The target is a hydrogenase maturation protease from Sulfolobaceae.

Target sequence: MAIKIIGMGNRLYGDDAIGSLVASCIGGLDAEANGFQALAFIEKGDIVFFIDAMIMDEEFNLFKINVEKAEETEISDPHRLSPIQVVSLAKKAGNVPKEAYILAIKPERIDWPGVSNEAIERVKKLFQKYNDFLASYGIIINIDELLKCVKEKSNTPWI

Starting minibinder: MEEILEAAKAFLRELFKETTDIKEILGRTRDLMQKLKKIGAKLPGEEREEFIEVYEEIENDFSDRFFRLLARLLGVKGAENLDDDD

The two are predicted to dock like this:
């Protein structure tokens, strides 16, 4: 059993990069734009925290994935997988995680490279709110260092 | 750029013929995409923009092939809407 932090996002399209950037800044696993690569990171019995941009009403949220029902999720677009769809595939491949969560950030813009100040502020608020929960899993985040790292990587050309 | 695109698609086509090992396919594809990122990172402005389009097309080709494979091996639903490019 391992605790895996998996970032998902496309660095070419504004705030869609946020999960990829955050994961790379906190020593997590960066799947970038391809959700099938995220599948490679999941092993049976893992506790998984996805970081992903999600279109939603809240500016940020923490969702628990219902791992037991995840295999009922249908995939209609293989080019953009959600964390739930990645978990569904992991289960079908015999690598069912023990628990799975989504650290979700609402994107402000999805256009050209570079994350918005709004997305960065939402990252700050997310980790401030869920600090104690993440700490209970041994995930300790230096928020100031994280925000500096995300801003810096956001301004770096895509690699 | 067209040569890079066609070579990468040919690589993927042959990879999926050679093996059905999910972890091998994921690993070899990750190696390919990392090499492509290194090539793209060295390109100047306008050539880099064109390369990015090529990179995304290669990634989509992989995703289509991998999804079809998962449908065959694991019964994953949704693959019936994909076009067959081979």
């Amino acid at each position: 059993m391992a605790i895996k932090i998996i970032g998902m996002g496309n660095r070419l399209y504004g705030d869609d990069a946020i999960g990829s950037l955050v994961a790379s800044c906190i020593g997590g696993l960066d799947a970038e734009a391809n959700g099938f690569q995220a599948l490679a990171f999941i092993e049976k019995g893992d506790i998984v925290f996805f970081i992903d941009a999600m279109i939603m009403d809240e500016e940020f949220n923490l969702f628990k994935i219902n791992v037991e029902k995840a295999e009922e999720t249908e995939i209609s677009d293989p080019h953009r997988l959600s964390p739930i769809q990645v978990v569904s595939l992991a289960k079908k491949a015999g690598n069912v995680p023990k628990e799975a969560y989504i650290l979700a950030i609402k994107p402000e813009r999805i256009d050209w490279p570079g994350v918005s100040n709004e997305a960065i502020e939402r990252v700050k608020k997310l980790f401030q709110k869920y600090n104690d929960f993440l700490a209970s899993y041994g995930i300790i985040i230096n928020i100031d260092e994280l925000l500096k790292c995300v801003k810096e990587k956001s301004n770096t050309p895509w690699i | 750029m067209e040569e890079i695109l066609e070579a990468a698609k040919a690589f993927l086509r042959e990879l999926f013929k050679e093996t059905t090992d999910i972890k091998e396919i994921l690993g070899r594809t990750r190696d390919l995409m990392q090499k492509l990122k290194k090539i793209g990172a060295k390109l100047p402005g306008e050539e880099r923009e064109e390369f990015i389009e090529v990179y995304e097309e290669i990634e989509n080709d992989f995703s289509d092939r991998f999804f079809r494979l998962l449908a065959r091996l694991l019964g994953v639903k949704g693959a019936e809407n994909l076009d067959d490019d081979d």

All structures and binding effects here are computed rather than measured.

Judge the variant that changes the binder's isoleucine 58 to valine, aspartate 64 to tyrosine and alanine 79 to proline: does binding drop? Yes, predicted binding drops, so the starting sequence remains the working design. Binder Asp64 hydrogen-bonds to target His79, whereas Tyr64 leans on neighbouring Pro78 instead. That trade may be costly, though these edits cannot be judged separately.

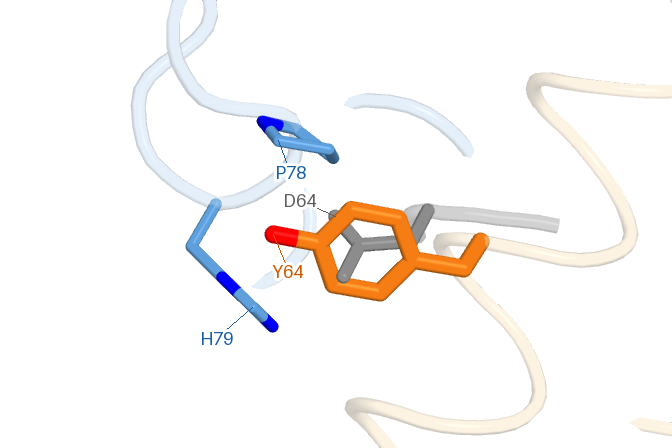
Aspartate 64 to tyrosine, with the old side chain gray, the new one orange and target Pro78 and His79 blue. The close-ups each come from a single predicted structure, whose polar contacts are dashed; a bond that most other predictions lack is treated as absent in the text.

How do asparagine 60 to tyrosine and aspartate 64 to tyrosine affect the bound state? The modelled complex is destabilised. Binder position 60 still touches target His79, but position 64 again loses its hydrogen bond, making that loss the common suspect.

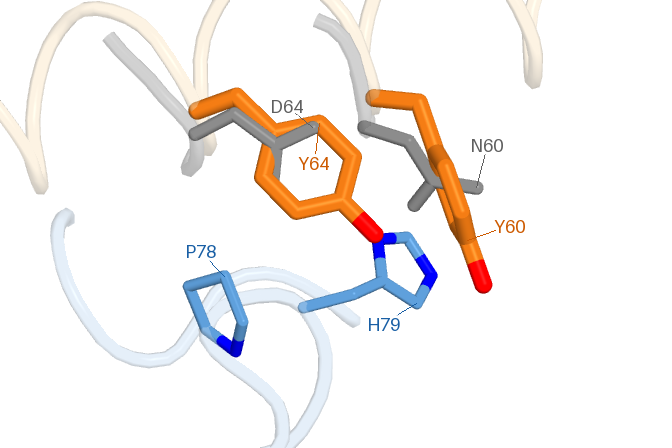
Asparagine 60 and aspartate 64 to tyrosine, beside target Pro78 and His79.

Does a variant with threonine 29 to glutamate, arginine 48 to glutamate and tyrosine 55 to glutamine outperform the working design? No, it is predicted to underperform. Binder Glu29 gains hydrogen bonds to target Asn34 and Gln37, and binder Glu48 meets target Trp158. However, binder Gln55 only grazes the tryptophan that the tyrosine rested against, and binder Ser63 loses its bond to target Asn34. These losses may outweigh the gains.

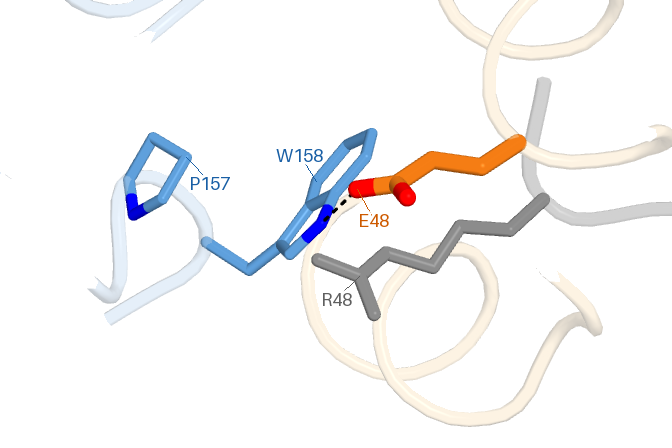
Arginine 48 to glutamate, beside target Pro157 and Trp158.

Would glutamate 59 to glutamine with asparagine 60 to glutamate be preferred? No, the working design is expected to bind better. Binder Glu60 stays against target His79, but the binder's Gln59 loosens from target Asn34 and its Phe62 leaves target Phe36, suggesting a poorer fit.

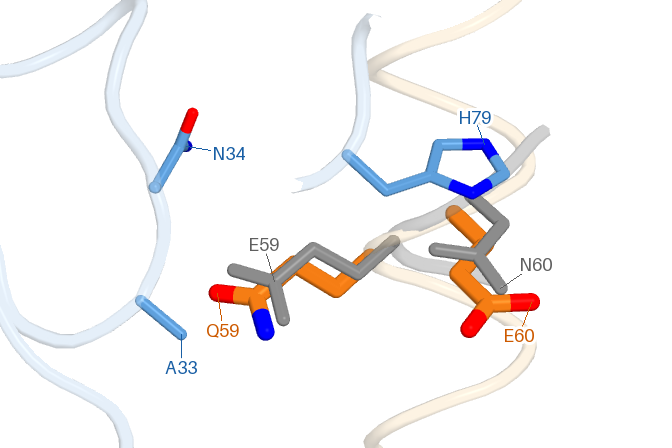
Glutamate 59 to glutamine and asparagine 60 to glutamate, with target Ala33, Asn34 and His79.

Are lysine 37 to glutamine, isoleucine 52 to valine and glutamate 56 to tryptophan a help, a hindrance or neither? A predicted hindrance. Binder Lys37's salt bridge to target Glu32 becomes a hydrogen bond. Binder Trp56 spreads over target Asn10, Leu12 and Ala33 but gives up the hydrogen bond to target Tyr13. The added bulk apparently fails to repay the polar losses.

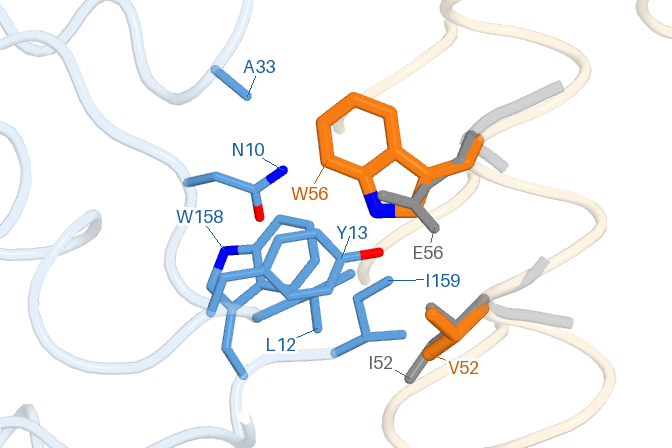
Glutamate 56 to tryptophan and isoleucine 52 to valine, near target Asn10, Leu12, Tyr13 and Ile159.

Consider glutamate 59 to asparagine with leucine 74 to tyrosine: does binding drop? No, predicted binding climbs, and both edits enter the working design. Binder Asn59 adds a hydrogen bond to target Asn34, while binder Tyr74 lies against target Lys92 and Ala93, as leucine did. The adjoining binder loop also engages target Ile75, through Val76 and a backbone hydrogen bond from Lys77. The short amide, the broader ring or both could be responsible.

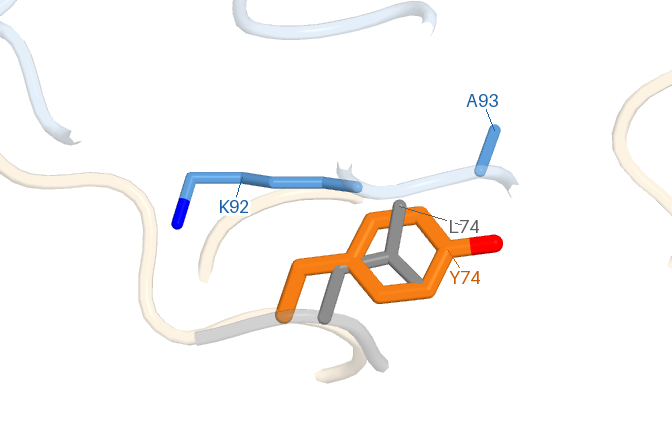
Leucine 74 to tyrosine, beside target Lys92 and Ala93.

What do glutamine 34 to glutamate, asparagine 60 to tyrosine and serine 63 to methionine do to the bound state? They are predicted to stabilise it, and all three are kept. Binder Met63 gives up serine's hydrogen bond but reaches across target Asn34, Phe36 and His79, where a flexible, nonpolar chain plausibly fills space well. Binder Tyr60, also present in an earlier losing variant, keeps contact with target His79. Binder Glu34 approaches the like-charged target Glu32, so it may simply be a passenger.

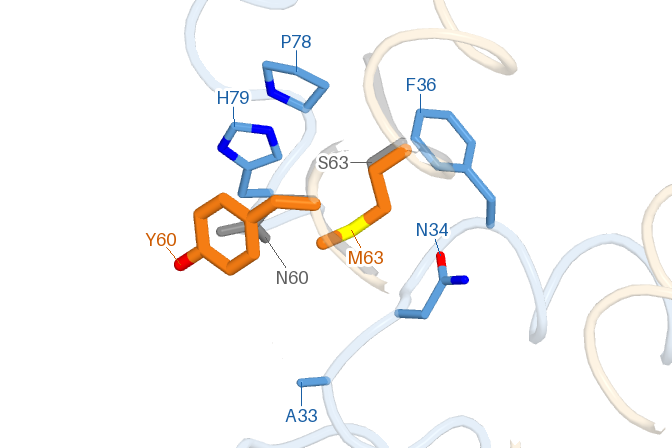
Serine 63 to methionine and asparagine 60 to tyrosine, near target Asn34, Phe36 and His79.

Is it fair to say that threonine 29 to leucine with glycine 75 to tyrosine beats the working design? No, computed performance is about level, and neither is kept. Binder Leu29 only brushes target Asn34 and Gln37, and binder Tyr75 finds no lasting partner.

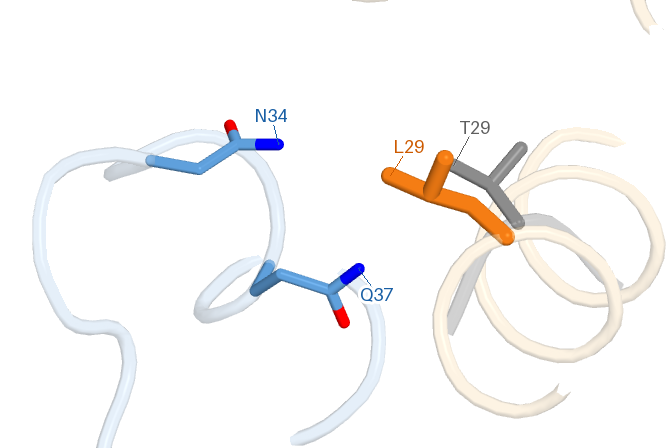
Threonine 29 to leucine, beside target Asn34 and Gln37.

Would glutamate 56 to leucine with aspartate 64 to serine be the better choice? No, predicted binding favours the working design. Binder Leu56 preserves the contact with target Leu12, but binder Ser64 no longer reaches target His79. That missing hydrogen bond is again a likely cost.

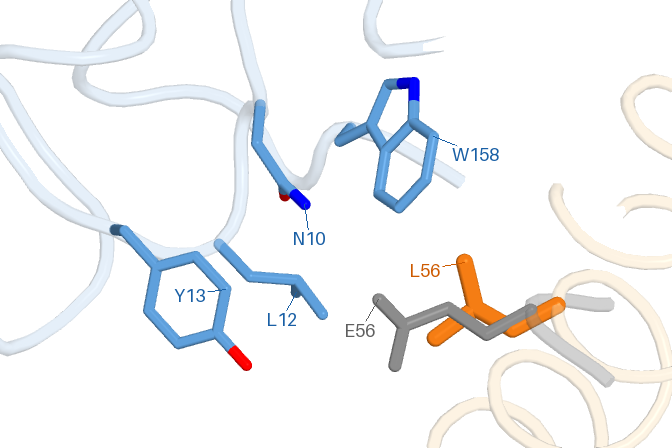
Glutamate 56 to leucine, with target Asn10, Leu12, Tyr13 and Trp158.

What is the verdict on lysine 37 to glutamine, glycine 40 to methionine and glycine 78 to histidine? A large hindrance to predicted binding. Binder Met40 reaches target Trp158, and binder His78 meets target Ser76 and Pro78. Yet the salt bridge to target Glu32 disappears again, and binder Arg48 and Phe51 both lose their packing against target Ile159. Replacing two glycines might also strain the backbone.

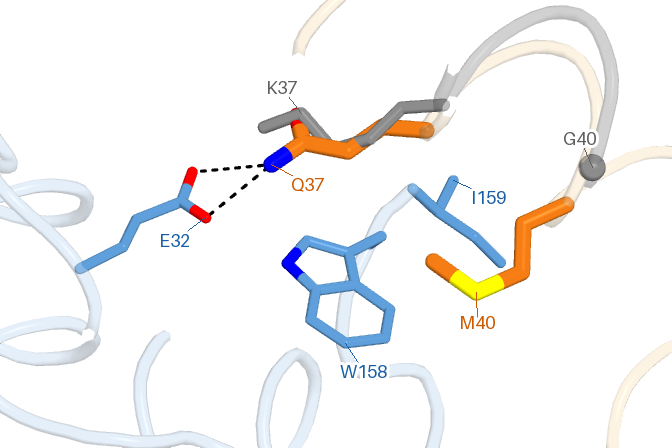
Lysine 37 to glutamine and glycine 40 to methionine, with target Glu32, Trp158 and Ile159.

Take glutamate 56 to alanine with leucine 70 to phenylalanine: does binding fall? Yes, predicted binding falls. Binder Ala56 scarcely reaches target Leu12. Binder Phe70 keeps target Leu89 and gains Leu39 and Ala93, but loses Phe36. Either the shortened side chain or the bulkier ring could spoil the fit.

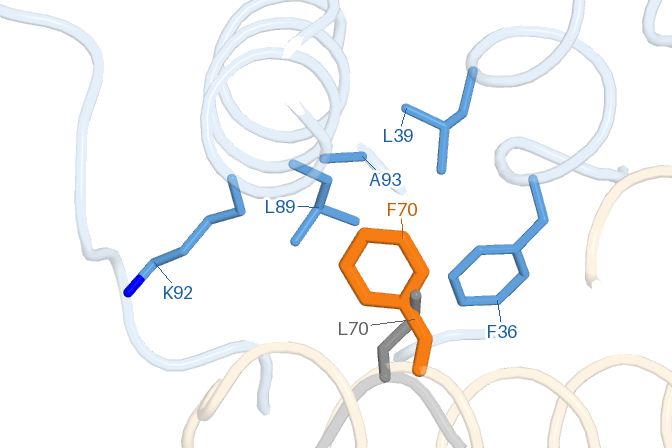
Leucine 70 to phenylalanine, among target Phe36, Leu39, Leu89, Lys92 and Ala93.

How does the bound state respond to tyrosine 60 to phenylalanine, methionine 63 to alanine and tyrosine 74 to leucine? It is predicted to be greatly destabilised. Binder Phe60 and Leu74 keep their predecessors' partners, but Ala63 retains only target Phe36, losing Asn34 and His79. This points to the methionine's value without isolating it.

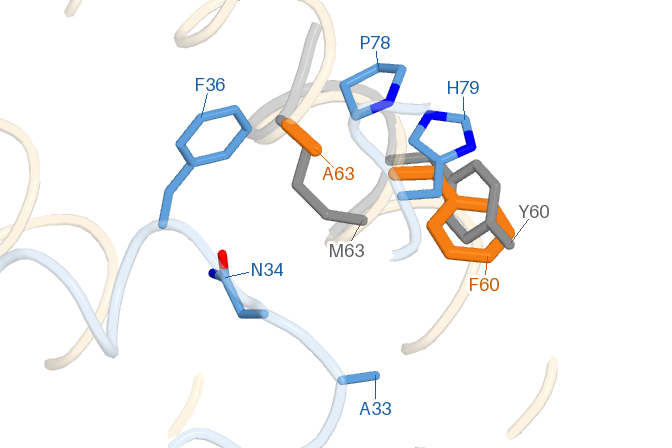
Methionine 63 to alanine and tyrosine 60 to phenylalanine, near target Asn34, Phe36 and His79.

Does phenylalanine 67 to leucine with aspartate 84 to proline outperform the working design? Yes, it is predicted to bind better, and both edits carry forward. Binder Leu67 keeps target Ile75 and Pro78 while releasing Phe36, and binder Pro84 makes no persistent target contact. The contacts alone do not explain the gain.

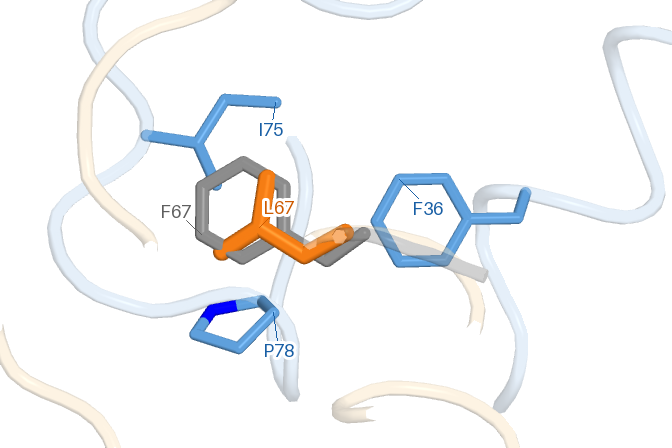
Phenylalanine 67 to leucine, with target Phe36, Ile75 and Pro78.

Would tyrosine 55 to histidine with asparagine 59 to serine be preferred? No, the working design is expected to bind far better. Binder Tyr55 rests against target Trp158 and Ile159, and binder Asn59 skims target Ala33 and Asn34. The variant cannot be placed reliably on the target, so its contacts are unknown, though losing the large ring is a plausible cause.

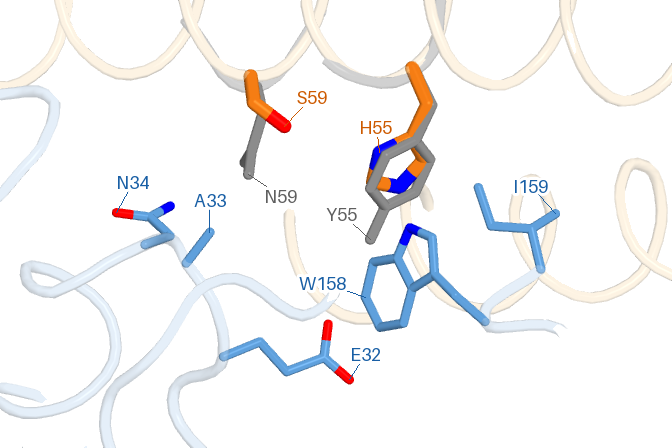
Tyrosine 55 to histidine and asparagine 59 to serine, overlaid on the working design's pose near target Asn34, Trp158 and Ile159.

Do lysine 35 to arginine and aspartate 61 to serine help or hinder? Neither, really: predicted binding is about the same, and the edits are dropped. Neither binder position holds a target contact before or after.

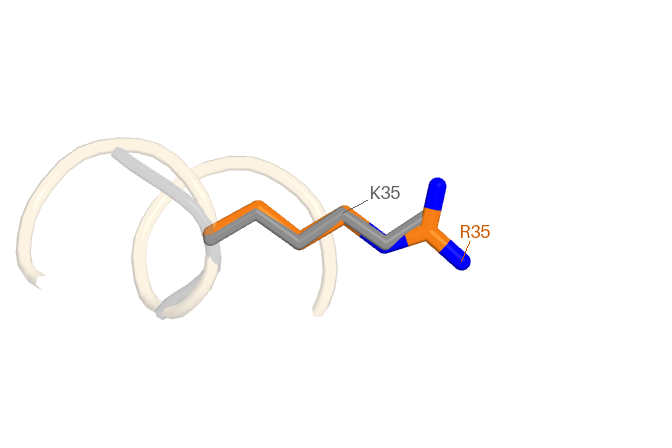
Lysine 35 to arginine, with no target residue near enough to draw.

The best design overall is the variant that introduces Leu67 and Pro84, inheriting Glu34, Asn59, Tyr60, Met63 and Tyr74. It is predicted to bind far better than the start, with a confidently modelled interface.

Final sequence: MEEILEAAKAFLRELFKETTDIKEILGRTRDLMEKLKKIGAKLPGEEREEFIEVYEEINYDFMDRFLRLLARLYGVKGAENLDPDD

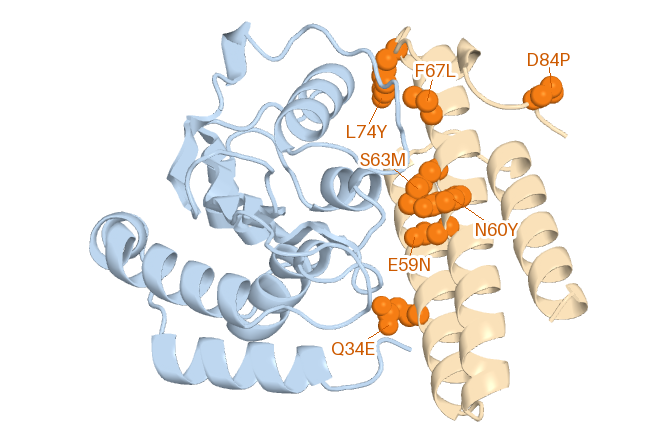
The final complex, with the target pale blue, the binder pale orange and side chains that differ from the start as orange spheres.

What does this target want? Since every variant combines edits, lessons about single positions are inferences. The predictions favour a nonpolar centre, with binder Leu26, Met63, Phe66 and Leu70 around target Phe36, and binder Leu67 against target Ile75 and Pro78. They favour surrounding target His79 with a long, flexible side chain at binder position 63, a contact at 60 and a hydrogen-bonding aspartate at 64.

On one flank, they favour binder Lys37 pairing with target Glu32, binder Tyr55 against target Trp158 and Ile159, and binder Glu56 near target Leu12 and Tyr13. On the other, binder Tyr74, which arrives together with Asn59, covers target Lys92 and Ala93, while the following loop bonds to the backbone of target Ile75.

The predictions argue against neutralising binder Lys37, replacing Asp64 or Glu56, or shrinking Tyr55 or Met63, even when the same variant gains contacts elsewhere.